Mutating a nanobody against a Saprospira DUF721 domain-containing protein

The target was a DUF721 domain-containing protein from Saprospira: MKSLEDLHNSLPYRKSNDDNFGNVLGKMLQVYGLSDKMREFQIRNYWEQQMGPMIAEHTQSIFVKRRKLFVRMRSAPLRQELLYGKAKLLELLNRHLGEEYLKDVVILA

The starting nanobody, numbered sequentially rather than by an antibody scheme, was: QVQLQESGGGLVQAGGSLRLSCAASGYTSSILETGWYRQAPGKEREFVAAISRGGLTAYADSVKGRFTISRDNAKNTVYLQMNSLKPEDTAVYYCAASDTYFNDFKYWGQGTQVTVSS

All structures and outcomes here came from computer prediction, and none was measured at the bench.

The first variant combined L32Y in CDR1 with L56Y in CDR2, and ranked far lower than the starting design, which remained the incumbent. L32 had only grazed target E81, while L56 had rested against target H58 and L78. The prediction could not place the variant reliably. The larger tyrosines may have crowded the interface, though neither was tested alone.

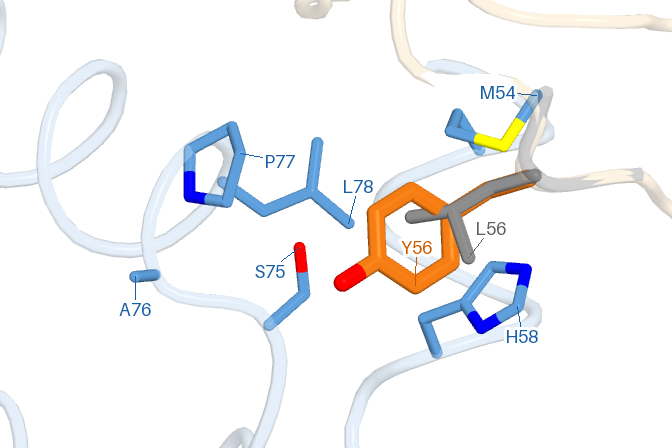
L56Y overlaid on the earlier pose near target H58 and L78, with the old side chain gray, the new one orange and target residues blue. Only one of the repeated predictions is pictured each time, with dashes for its possible hydrogen bonds; the text follows the consensus of the predictions, so the two can differ.

F102Y, in CDR3, ranked lower. F102 had lain against target M51, I55, L82 and G85, a nonpolar helical surface, and the tyrosine version had no dependable pose. Tyrosine adds only a hydroxyl, but burying that group without a hydrogen-bond partner is costly, which may explain the loss.

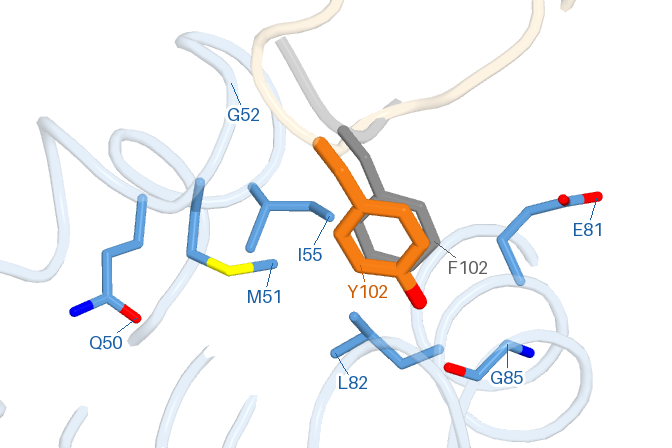
F102Y with target M51, I55, L82 and G85.

Pairing E33L in CDR1 with L56Y put the design far behind in the prediction. E33 had contacted target P53 and M54, which might seem to suit leucine, yet no convincing complex emerged. L56Y was common to both double mutants so far, making it a suspect without clearing E33L.

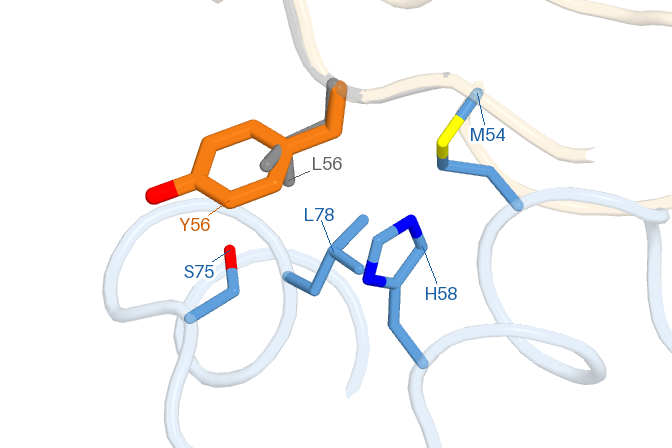
L56Y overlaid on the earlier pose, near target M54, H58 and L78.

E33D alone ranked much worse. Aspartate kept the charge but shortened the side chain by one carbon, and the placement became uncertain. The contacts with target P53 and M54 did not clearly account for so large an effect.

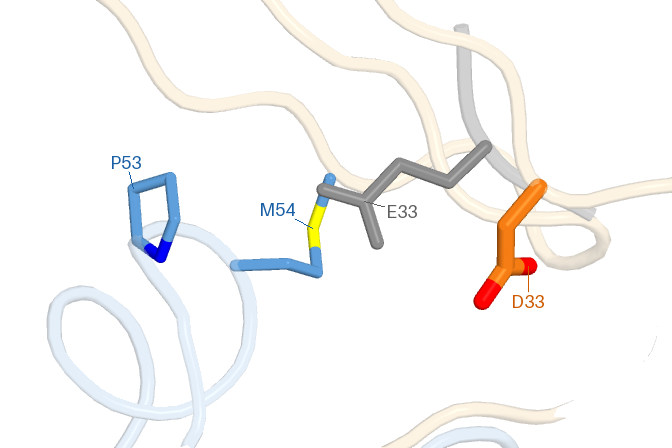
E33D beside target P53 and M54.

F102D was predicted to impair binding severely. It replaced the ring lying on target M51, I55 and L82 with a short, charged group, and no trustworthy pose remained. The variant probably both gave up hydrophobic contact and brought a carboxylate to a surface unable to solvate it.

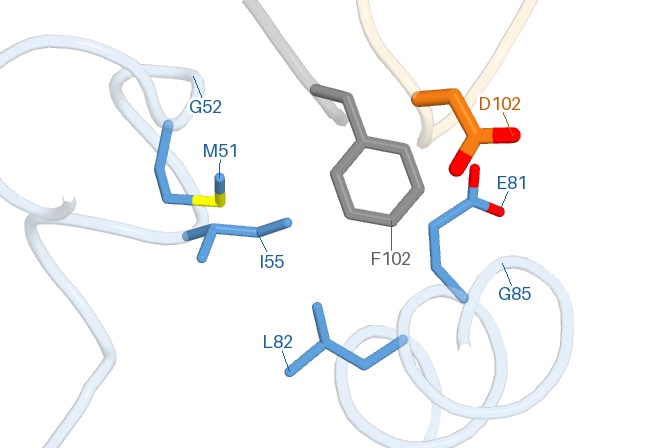
F102D overlaid on the earlier pose, near target M51, I55 and L82.

A50F in CDR2, together with N103M in CDR3, ranked far below the incumbent. A50 had just brushed target P53 and M54. N103 had hydrogen-bonded to the backbone of target Q50 and lain along target M51 and G52. The variant lacked a clear pose. Phenylalanine may have been too large, and methionine's side chain cannot donate that hydrogen bond, but the two effects could not be separated.

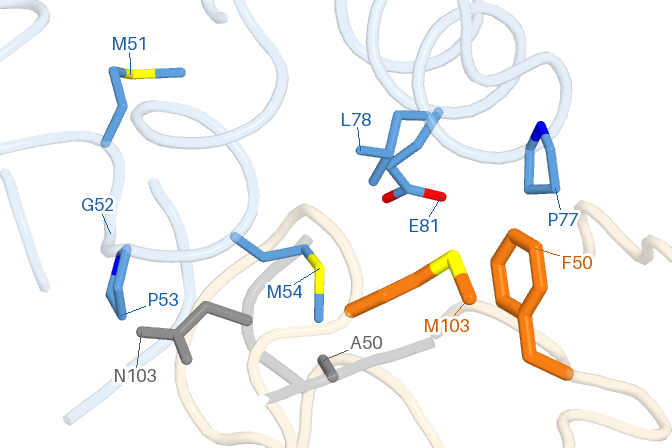
N103M and A50F with target M51, G52, P53 and M54.

A58H in CDR2 plus F102Y came out far behind. Binder A58 had sat against target P53 and E57, and the double mutant found no reliable position. F102Y had already ranked lower alone, so the histidine evidently did not rescue it and may have added to the damage.

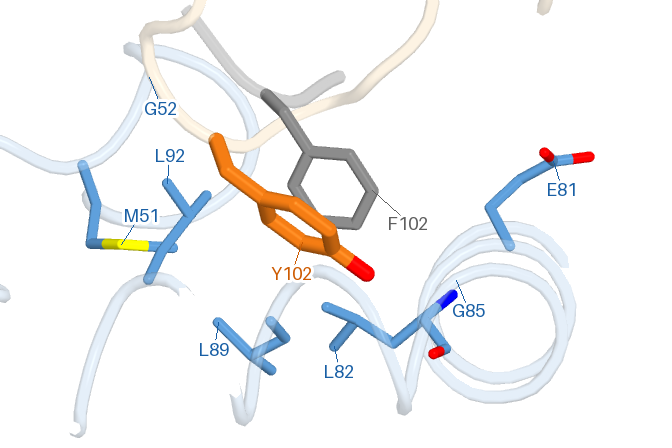
F102Y with target M51, L82 and G85.

T57P, in CDR2, left the ranking essentially unchanged. Binder T57 had hydrogen-bonded to target H58 through its backbone, and P57 kept that bond, while neighboring L56 picked up target M54. A backbone contact plausibly depended little on the side chain. The mutation was not kept.

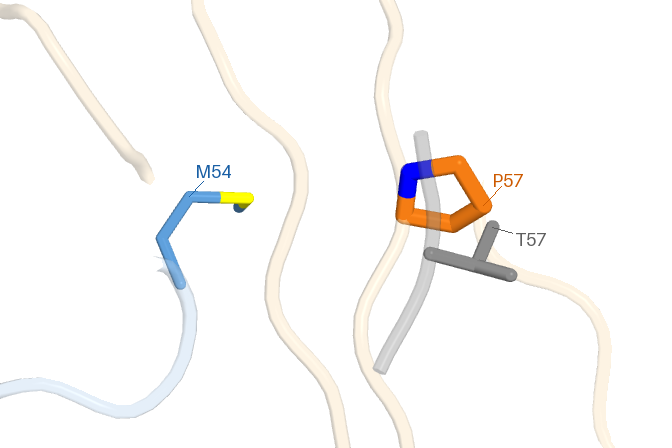
T57P near target M54.

F105L, in CDR3, ranked level with the incumbent and was also left out. F105 had touched target P53, whereas the smaller leucine made no lasting contact with the target. That contact therefore appeared dispensable.

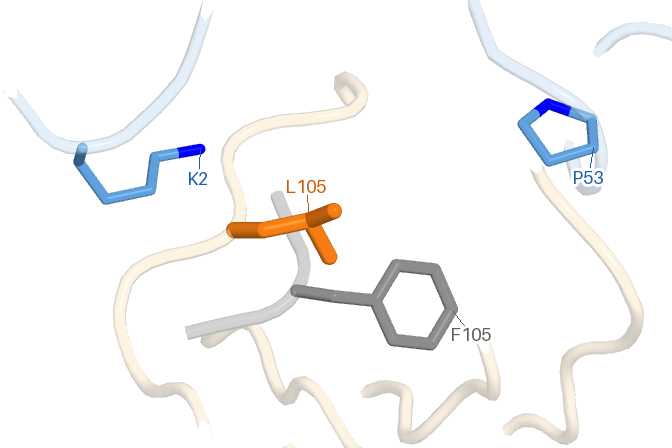
F105L with target K2 and P53.

With L56W, the design ranked far worse. The leucine's fit against target H58 and L78 gave way to an uncertain pose. This single mutation suggested that the site had little room for a large aromatic ring, consistent with both variants containing L56Y.

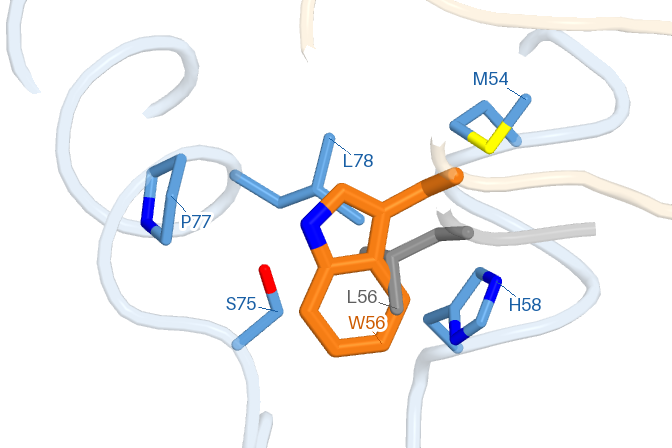
L56W with target M54, H58, P77 and L78.

F102K came out well behind, by a large margin, and could not be placed with confidence. Lysine has a long aliphatic stem, and target E81 lay nearby, but these evidently did not replace the ring's packing on target M51, I55 and L82. With tyrosine and both charges faring worse, polarity itself seemed unwelcome here.

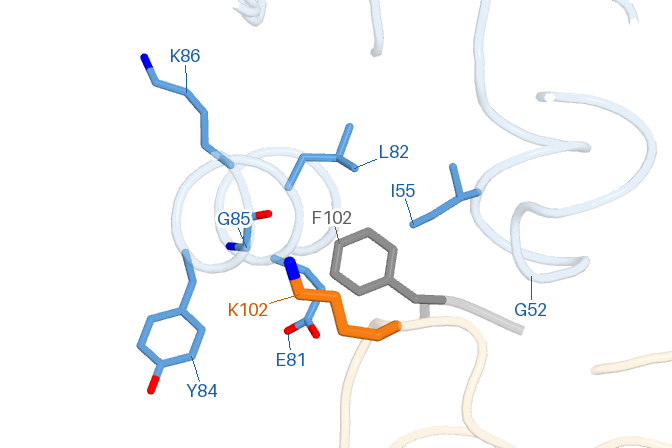
F102K overlaid on the earlier pose, near target I55, E81 and L82.

S52I and A58Q, both in CDR2, together ranked higher, and this variant became the incumbent. S52 had touched only target M54, while I52 also reached target P77 and L78, a nonpolar patch suited to a branched hydrocarbon. Q58 kept alanine's contacts with target P53 and E57, extended to target M54, and hydrogen-bonded to target H58.

The pose shifted too. Binder R53 formed a salt bridge with target E81 and L56 gained target M54, while T57 lost its backbone hydrogen bond and E33 largely withdrew from target M54. In CDR3, Y101 left target I55 and now lay on target M51, G85, K88, L89 and L92, and F102 lay on target M54, I55, L78, E81 and L82. The added packing and polar bonds plausibly outweighed the losses, but neither mutation could be credited alone.

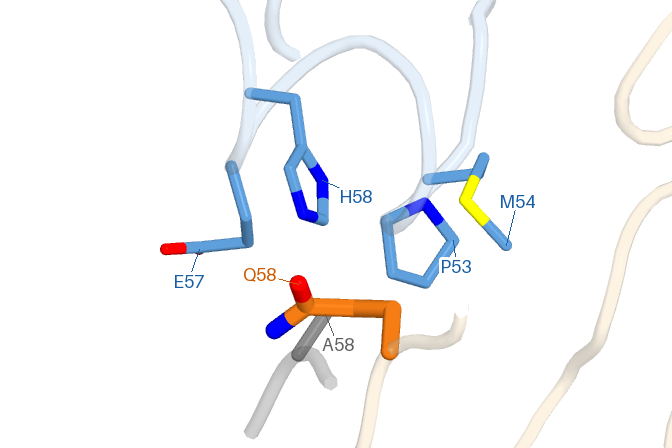
A58Q with target P53, M54, E57 and H58.

On this new incumbent, E33Q ranked far lower. Glutamine kept the side chain's size and removed its charge, and the complex was no longer well defined. E33 had by now only skimmed target M54, so its contacts did not explain the result.

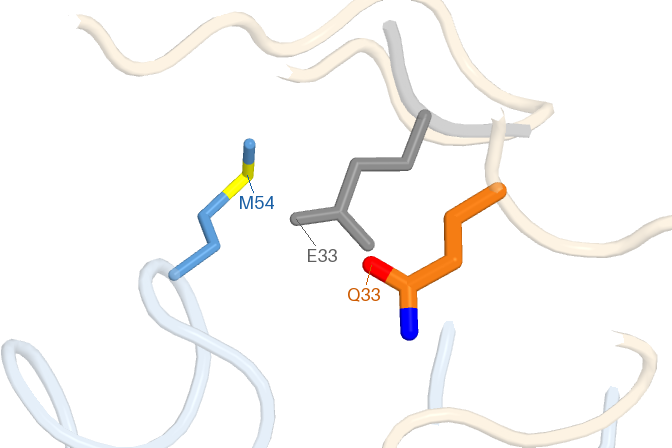
E33Q beside target M54.

F102Y, tried in the new background, was predicted to impair binding greatly. The phenylalanine's neighbors, including target M54, I55, L78 and L82, were still mostly nonpolar, and the variant again had no credible pose. An unsatisfied hydroxyl remained a likely cause.

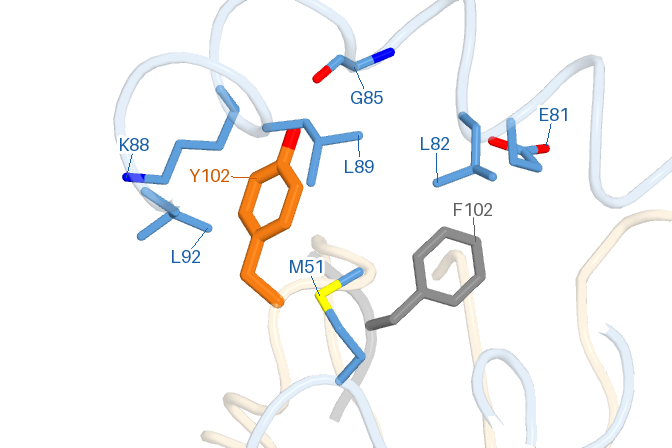
F102Y overlaid on the earlier pose, near target M51, E81, L82 and G85.

T34I, in CDR1, fell far behind in the prediction and left the placement in doubt. T34 had made no persistent contact with the target, so the interface offered no explanation. An effect on the nanobody's own structure was possible.

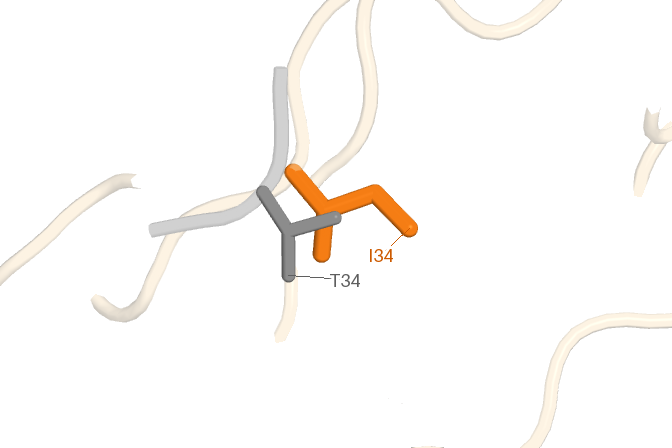
T34I, with no target residue close enough to be drawn.

Y101F with F102Y, which moved a hydroxyl from one CDR3 ring to the next, ranked much lower. Y101 had covered target M51 and the stretch from G85 to L92, with F102 on target I55, L78 and L82. No secure pose survived. Since F102Y alone had caused a large drop, little could be learned about Y101F.

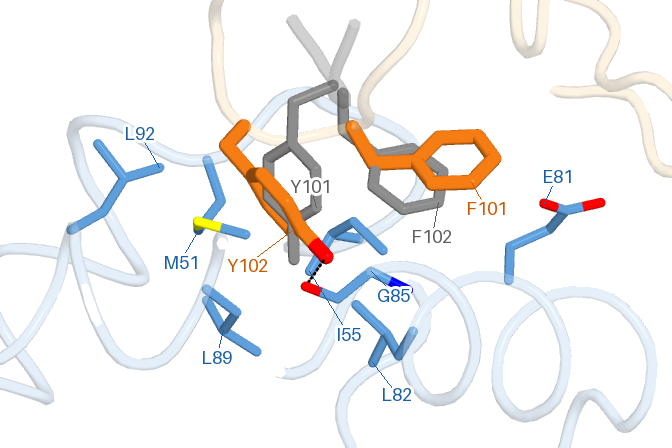
F102Y and Y101F with target M51, I55, L82 and L89.

Y101L was predicted to improve binding and was carried into the incumbent. L101 contacted only target E81, giving up the tyrosine's broad footprint. F102 moved off target I55 and L78 and onto target M51, K88 and L89, while binder L32 lost its contact with target E81. The smaller residue probably freed the patch for phenylalanine, which may have suited it better than tyrosine had. A mutation could thus lose contacts of its own and still help through a neighbor.

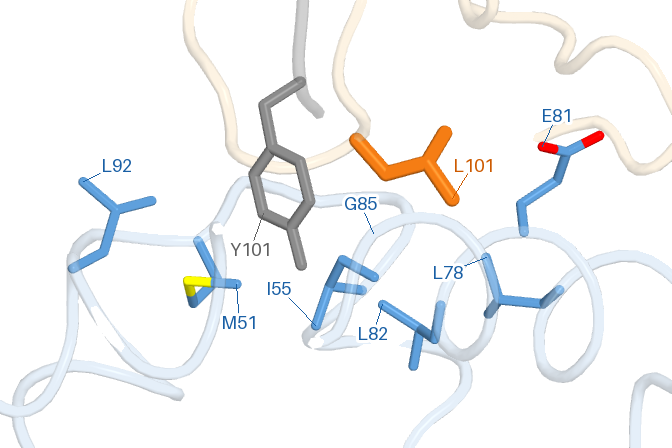
Y101L with target M51, E81, G85 and L92.

I52P ranked far worse than the incumbent. I52 had been seated on target M54, P77 and L78, and the proline variant had no settled pose. Proline has less reach and restricts the backbone, so it may have both lost that packing and distorted CDR2.

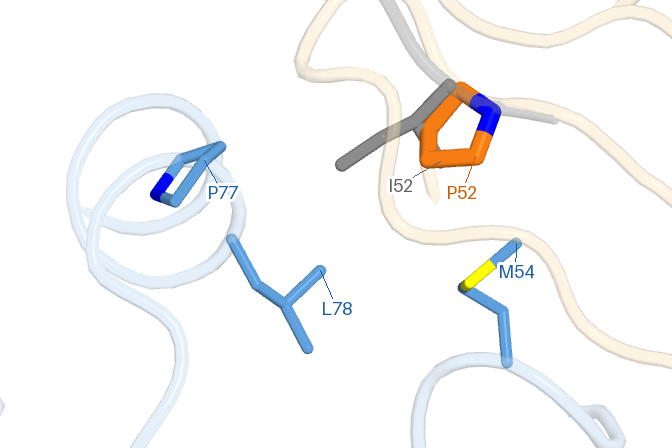
I52P overlaid on the earlier pose, near target M54, P77 and L78.

The best design overall carried S52I, A58Q and Y101L. It ranked far higher than the start, although its predicted interface was only moderately confident. Its sequence was: QVQLQESGGGLVQAGGSLRLSCAASGYTSSILETGWYRQAPGKEREFVAAIIRGGLTQYADSVKGRFTISRDNAKNTVYLQMNSLKPEDTAVYYCAASDTLFNDFKYWGQGTQVTVSS

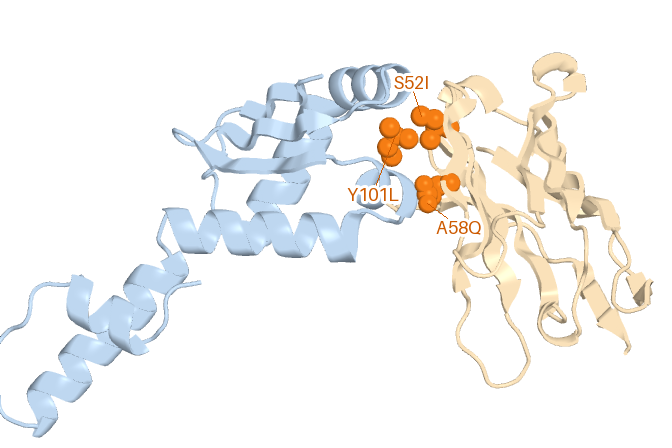
The whole final complex, with the target pale blue, the binder pale orange and side chains that differ from the start as orange spheres.

The predictions favored a binder that covered two nonpolar patches on the target's helices. One, formed by target M51, L82, L89 and L92 with K88 alongside, took phenylalanine at binder position 102, with leucine preferred over tyrosine at 101. The other, around target M54, P77 and L78, took the medium-sized aliphatic side chains of I52 and L56, while framework F47 rested on target P53. Polar bonds completed the modelled interface, from binder R53 to target E81, binder Q58 to target H58, and binder N103 to the backbone of target Q50, though none was tested in isolation.

The predictions disfavored a hydroxyl or a charge at binder position 102, a bulky aromatic at 56 and proline at 52. They also favored leaving E33 and T34 alone despite their scant contact with the target, whereas positions 57 and 105 each tolerated the one change tried in the starting design.